# Editing a nanobody against a HicB-family protein

The target is a Paraburkholderia protein of the HicB family, annotated as a predicted nuclease of the RNase H fold: MNILTIDNHRAVVTYDPDTDMLRGEFLGLNGGADFYASDIPTLKAEGSRSLAAFLEVCKENGIDPFRHFSGRFNARINPELHARAVETAAAEGISLNQLIERAIEHEVMT

The starting binder is a nanobody: EVQLQASGGGLVQAGGSLRLSCAASGSNIFVQRMAWYRQSPGKERELVAKSFGAVTYEADSVKGRFTISNDAAKNTVDLQMNSLKPEDTAVYYCNARLNPLVGNIFVREDVWGQGTQVTVSS

Backbone model:
């Protein structure tokens, strides 16, 4: 995964075959701000510009520019798996939430 | 509701010029990038030019002849086409990445215009 930090914000960098350029897209925004360039210094400058434009539009409209993750979500899973997860958590002396967090961490960490 | 309006096509003799214009309309939109594509009969749609911030792209087949420019205040993008050739004959489509405000979030949306015919005679 190719991550670039611009003005303390993370962006994913990918190759765009349509233009033979680098494409960046900021993570965690309440919307999208992508940017393009043929080299890294120019890409960083365009990223700064794109982010600033997005933030200004958010300010003008009274919108929080960033997505926030509370750590709360709803899931719907197979009932037998749900029962197994409850039993496993109890056997290990942890909460169901703790079991789920560990399982998710295992799946998303490299 | 977001719409793109393309204009400026027509018939021109080889060596001539045309200026295409594309305007994005709708309330509370943020235009992230705009582009021009073209499609000749029997061929796939191809990218002609893109404008994203201060960076522009023109395809090799039109570089030096076509210039893309934008007016962020009017949410418009123009394609100045000079030294036109018969092979530039196509339907030209504008495309935009827009961020219309829906409720309290900006929703990313790719929108296409209806196209405008450009015909270059020998």
């Amino acid at each position: 995964m190719n991550i670039l930090t611009i003005d303390n914000h993370r962006a994913v960098v990918t190759y765009d075959p349509d233009t033979d350029m680098l494409r960046g897209e900021f993570l965690g925004l309440n919307g999208g701000a992508d940017f393009y360039a043929s080299d890294i210094p120019t890409l960083k400058a365009e990223g700064s510009r794109s982010l600033a434009a997005f933030l200004e539009v958010c300010k003008e409209n009274g919108i929080d520019p960033f997505r926030h993750f509370s750590g709360r979500f709803n899931a719907r899973i197979n009932p037998e798996l749900h029962a197994r997860a409850v039993e496993t958590a109890a056997a290990e002396g942890i909460s169901l939430n703790q079991l789920i967090e560990r399982a998710i961490e295992h799946e998303v960490m490299t | 509701e977001v719409q793109l309006q393309a204009s400026g096509g027509g018939l021109v003799q080889a060596g001539g010029s045309l200026r295409l214009s594309c305007a994005a309309s709708g309330s509370n939109i943020f235009v992230q990038r705009m582009a021009w594509y073209r499609q000749s009969p029997g061929k796939e749609r191809e990218l002609v030019a893109k404008s994203f911030g201060a960076v522009t792209y023109e395809a090799d087949s039109v570089k030096g002849r076509f210039t893309i420019s934008n007016d962020a205040a009017k949410n418009t993008v123009d394609l100045q086409m000079n030294s036109l050739k018969p092979e530039d004959t196509a339907v030209y489509y504008c495309n935009a990445r827009l961020n219309p405000l829906v409720g309290n979030i900006f929703v990313r949306e790719d929108v296409w215009g209806q196209g405008t015919q450009v015909t270059v005679s020998s």

The target site combines a helical face (E46 to N61), strands carrying M21 and Y36, and loops that include N30 to D34. Both chains are numbered sequentially, without antibody numbering.

All structures and binding outcomes here come from computed models, and none has been measured. Each variant edits the template, meaning the best binder so far. The starting nanobody has no reliable modelled pose.

## CDR3 and its neighbours

Say we engineer I105P/R108Q into the binder. Gain, loss, or no real change? A predicted gain, giving a new template. A definite pose emerges: P105 rests against target E25, and Q108 hydrogen-bonds to target R23 and D34. Proline may stiffen CDR3, while neutral glutamine can partner either charge, but their contributions can't be separated.

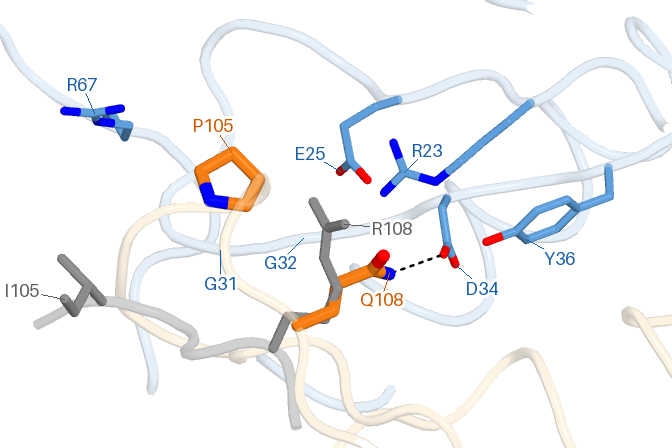
I105P/R108Q near target R23, E25 and D34, with the old binder laid onto the new pose, old side chains gray, new ones orange and target residues blue. The close-ups each come from a single predicted structure, whose polar contacts are dashed; the text counts only contacts that most of the models share.

What does R97K/L101E do to the complex? It weakens it greatly in the prediction, leaving no dependable pose. The template's R97 only grazes target Y36, but its L101 lies against target F54, V57 and I63. Putting a charge on that greasy patch is the likelier problem.

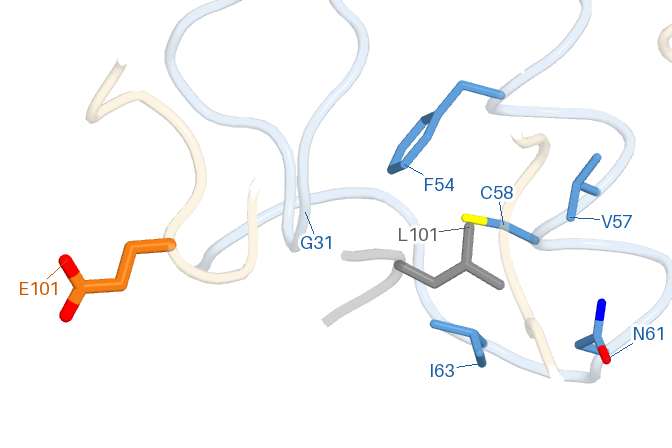
L101E laid onto the earlier pose, near target F54, V57 and I63.

## CDR2 beside the strands

Does F52S/A54R/P105Y hurt binding? No, it is predicted to help, and this becomes the template. S52 keeps target Y36 but lets go of M21. R54 retains the backbone hydrogen bond to target E46 and adds packing on R49, despite their like charges. Y105 trades target E25 for a brush with N30. The whole pose shifts, bringing binder N28 onto target N61 and binder Q32 onto target G32 and D34, so no single edit earns the credit.

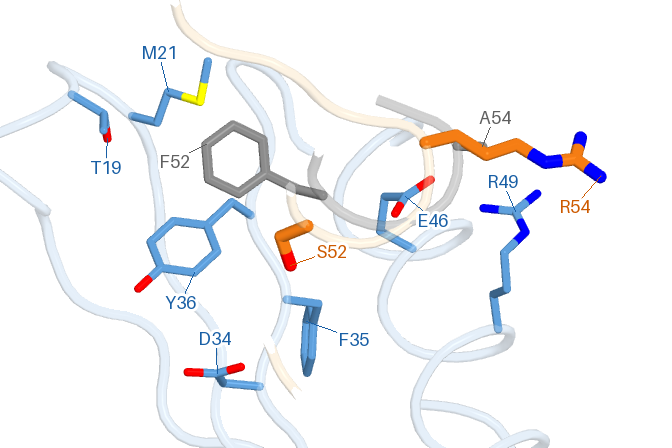
F52S and A54R near target M21, Y36, E46 and R49.

True or false: F30Y/R54Y/Y57L would outperform the template. False, it is predicted to fall far short, with no settled pose. The template's F30 nestles among target A33, A53, F54 and V57, where an added hydroxyl may be unwelcome. Binder R54's contacts and Y57's packing on target T19 are also at stake.

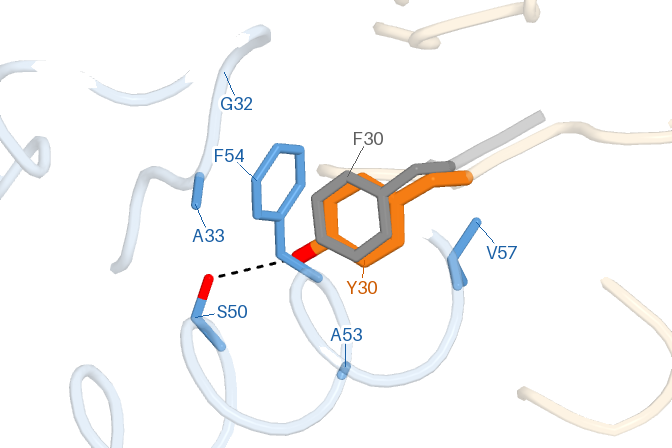
F30Y near target A33, A53, F54 and V57.

## The helical face

Suppose we introduce F30L/F106K. Which way does binding move? Sharply down in the model, and the pose becomes uncertain. Both phenylalanines press on target F54 and V57, with F106 also covering C58 and I63. Leucine at least stays hydrophobic, so the charged lysine is the stronger suspect.

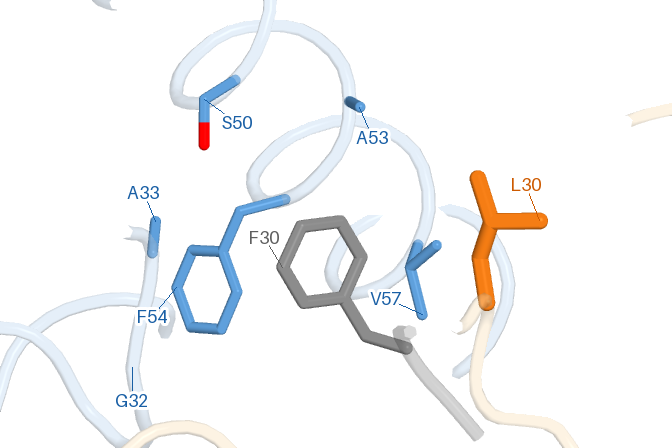
F30L laid onto the earlier pose, near target A53, F54 and V57.

How does N99Y/F106L affect the strength of the complex? It is predicted to weaken it. L106 keeps target F54 and I63, but loses V57, C58 and a backbone hydrogen bond to N30. Y99 lies on target G31 and G32, giving up asparagine's hydrogen bond to the G32 backbone. A new salt bridge from binder R97 to target D34 apparently doesn't compensate.

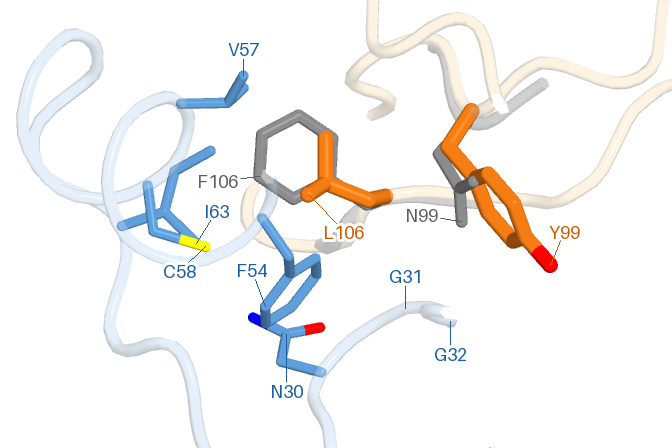
N99Y/F106L near target G31, G32, F54 and I63.

Is N28S/F30M harmful? Yes, predicted binding drops. The shorter S28 hardly reaches target N61, and M30 holds target F54 and V57 but misses A33 and A53. Flexible methionine may fill this hollow less well than a flat ring.

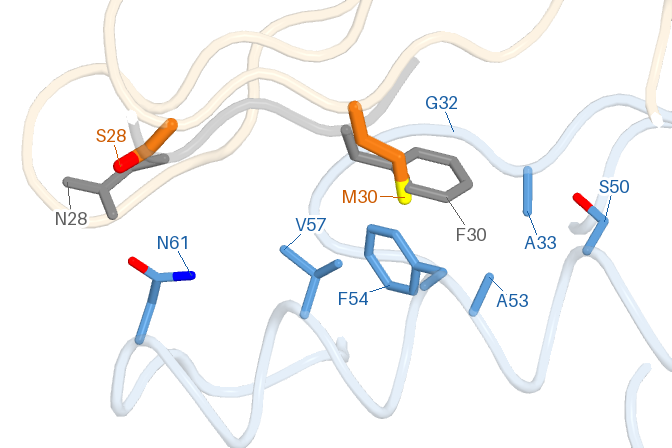
N28S/F30M near target A53, F54, V57 and N61.

True or false: F30S/Q32I/R54E would beat the template. False, it is expected to underperform. Little S30 makes no lasting contact, whereas I32 keeps glutamine's packing on target G32 and D34. E54 preserves its contacts and removes the like-charge pairing with target R49, so the vacated hydrophobic patch is the more plausible cause.

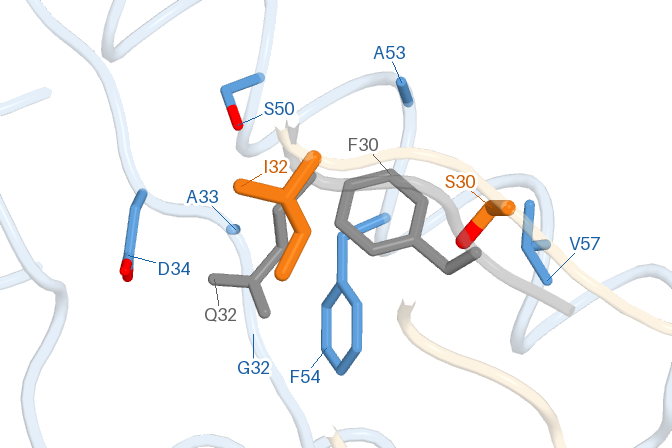
F30S/Q32I near target G32, D34, F54 and V57.

Say we make F30V/R33K. Gain, loss, or neither? A large predicted loss. V30 reaches only target V57. Binder R33 packs and hydrogen-bonds with target Y36 and forms a salt bridge with D34, but K33 holds nothing steadily. Lysine keeps the charge, yet lacks arginine's flat, hydrogen-bonding tip.

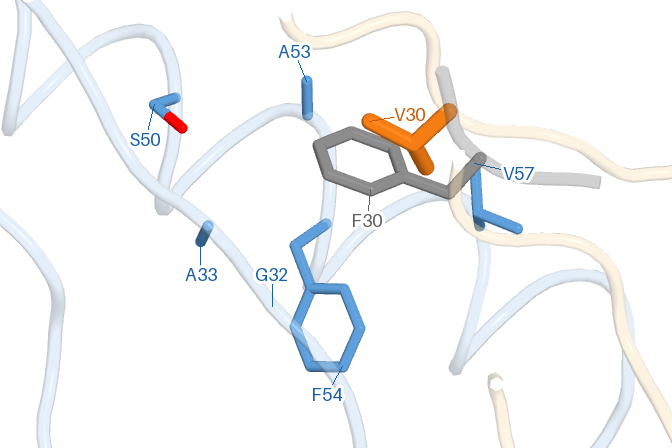
F30V near target A33, A53, F54 and V57.

## Across the strands and loops

What does V55A/N99L/Y105M do to the complex? The model has it much weaker. Binder V55 spans target M21, Y36, A37 and E46, while alanine touches just Y36. L99 cannot hydrogen-bond to the target G32 backbone through its side chain, and M105 skims target N30 as tyrosine does. Positions 55 and 99 look the likelier causes.

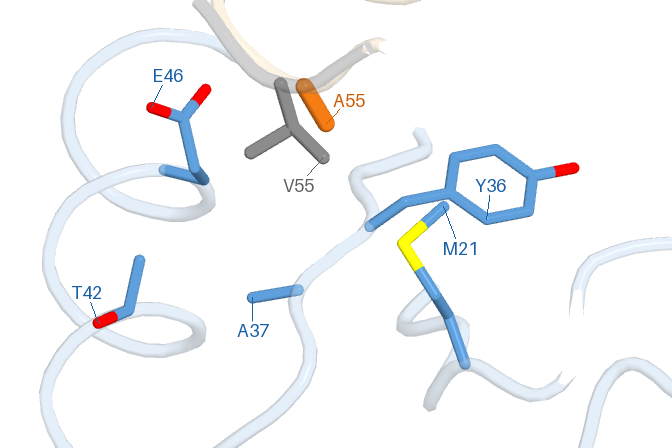
V55A near target M21, Y36, A37 and E46.

Does T56I/Y105F hurt the binder? Yes, its computed binding is weaker. I56 is as marginal against target M21 as threonine, and F105 actually sits closer on target N30. These local contacts don't explain the result, though elsewhere binder N28 loses target N61 and binder F30 loses target A33.

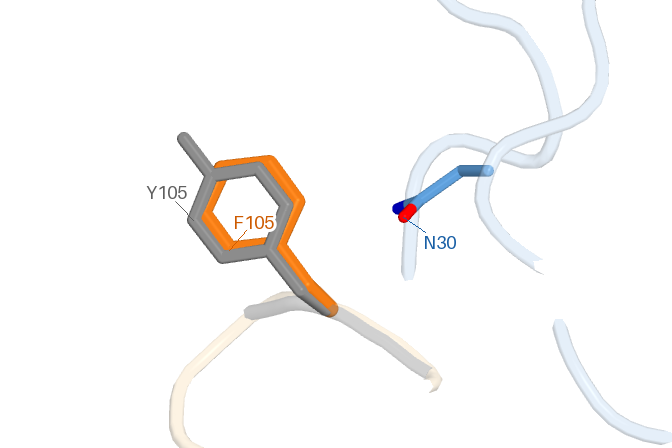
Y105F beside target N30.

True or false: F30W/V55I/L101V would outdo the template. False, the prediction puts it behind. W30 keeps the phenylalanine's partners, but I55 loses target Y36 and A37, and the shorter V101 keeps target I63 while losing N61. Staying hydrophobic is apparently not enough when the shapes change.

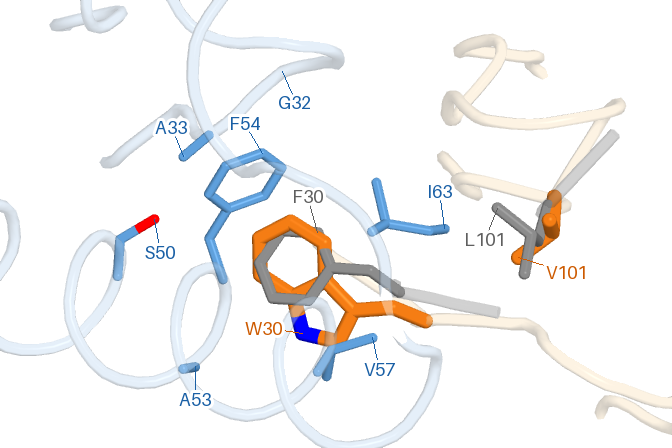
F30W/L101V near target F54, V57 and I63.

Suppose we try T56Q/N99G. Better, worse, or the same? Far worse by prediction, with no trustworthy pose. The template's T56 scarcely meets target M21, so suspicion falls on glycine, which removes the side chain bonding to target G32 and may loosen CDR3.

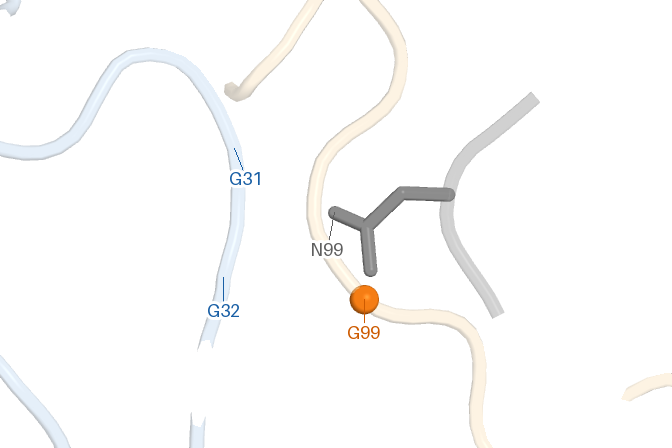
N99G laid onto the earlier pose, near target G31 and G32.

What does N28V/P100V do to binding strength? It is predicted to raise it, and both edits enter the template. V28 rests on target N61 as asparagine does, and neither residue at position 100 makes steady contact. Binder Q32 gains a hydrogen bond to the target D34 backbone, while binder L101 leaves target N61. The benefit may come indirectly through loop shape, since the edited residues' contacts don't explain it.

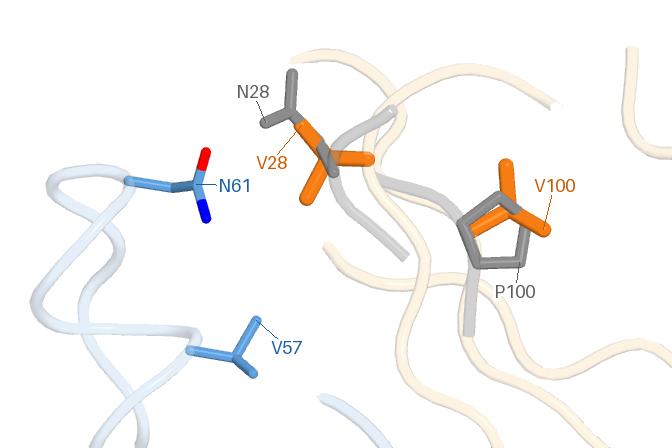
N28V/P100V with target V57 and N61.

Does V55T/Q108E hurt binding? No, modelled binding improves, and the template takes both edits. Threonine is close to valine in shape, so it still fits against target M21 and Y36. It gives up packing on target E46 but adds a hydrogen bond to the Y36 backbone, a plausible source of the gain. E108 lies on target G31 and G32 just as glutamine does.

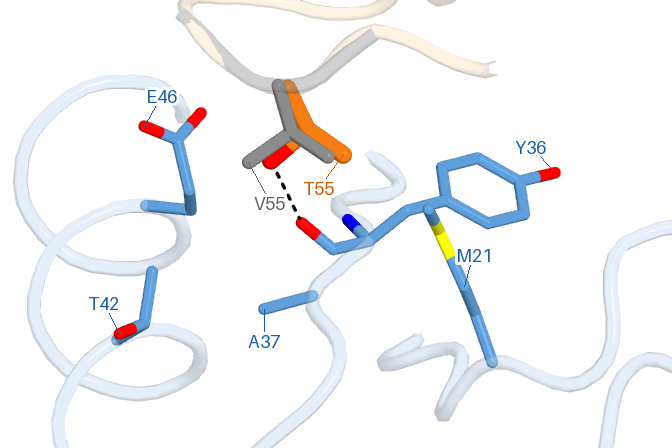
V55T near target M21, Y36 and E46.

True or false: F30L/R33Y/E108Q would outperform the template. False, the two roughly tie in the prediction, and the template stays. L30 keeps target A53, F54 and V57, though not A33. Y33 takes over arginine's packing on target Y36, and Q108 stays on the target's glycines. Leucine's acceptability here suggests that lysine drove the earlier F30L/F106K result, although the templates differ.

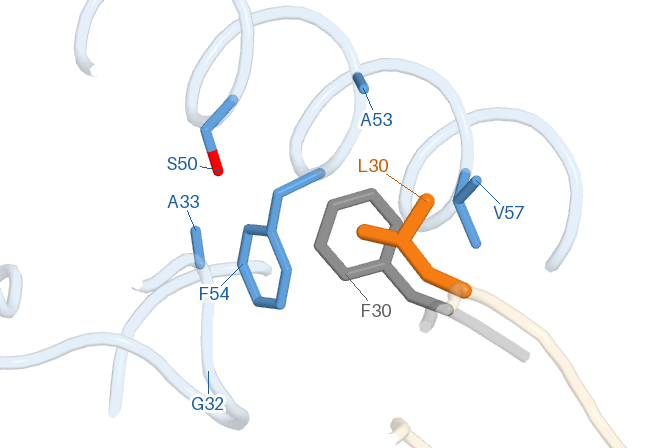
F30L near target A33, A53, F54 and V57.

## What this target wants

The best design overall carries N28V/F52S/A54R/V55T/P100V/I105Y/R108E. It has a confident modelled interface and is predicted to bind far better than the start: EVQLQASGGGLVQAGGSLRLSCAASGSVIFVQRMAWYRQSPGKERELVAKSSGRTTYEADSVKGRFTISNDAAKNTVDLQMNSLKPEDTAVYYCNARLNVLVGNYFVEEDVWGQGTQVTVSS

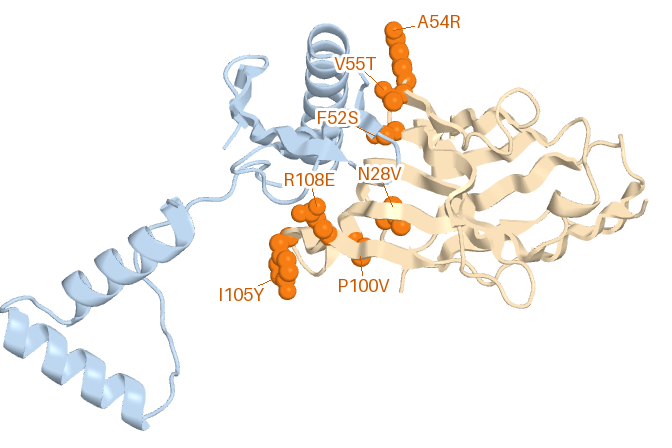
The final complex, with the target pale blue, the binder pale orange and side chains that differ from the start as orange spheres.

The predictions favor large hydrophobic side chains over target A53, F54, V57, C58 and I63. Binder F30, L101 and F106 supply them, and leucine can serve at position 30 in at least one combination.

Along the target's strands and loops, they favor packing combined with backbone hydrogen bonds: binder T55 to target Y36, and binder Q32 and N99 to the target's G32 to D34 stretch. Binder position 33 suits arginine, or perhaps tyrosine, against target Y36, and binder K50 adds a salt bridge to target D16.

The models argue against charges at binder positions 101 and 106, small residues at 30 or 55, lysine at 33, and replacing N99. Because edits always came in groups, each of these preferences remains an inference.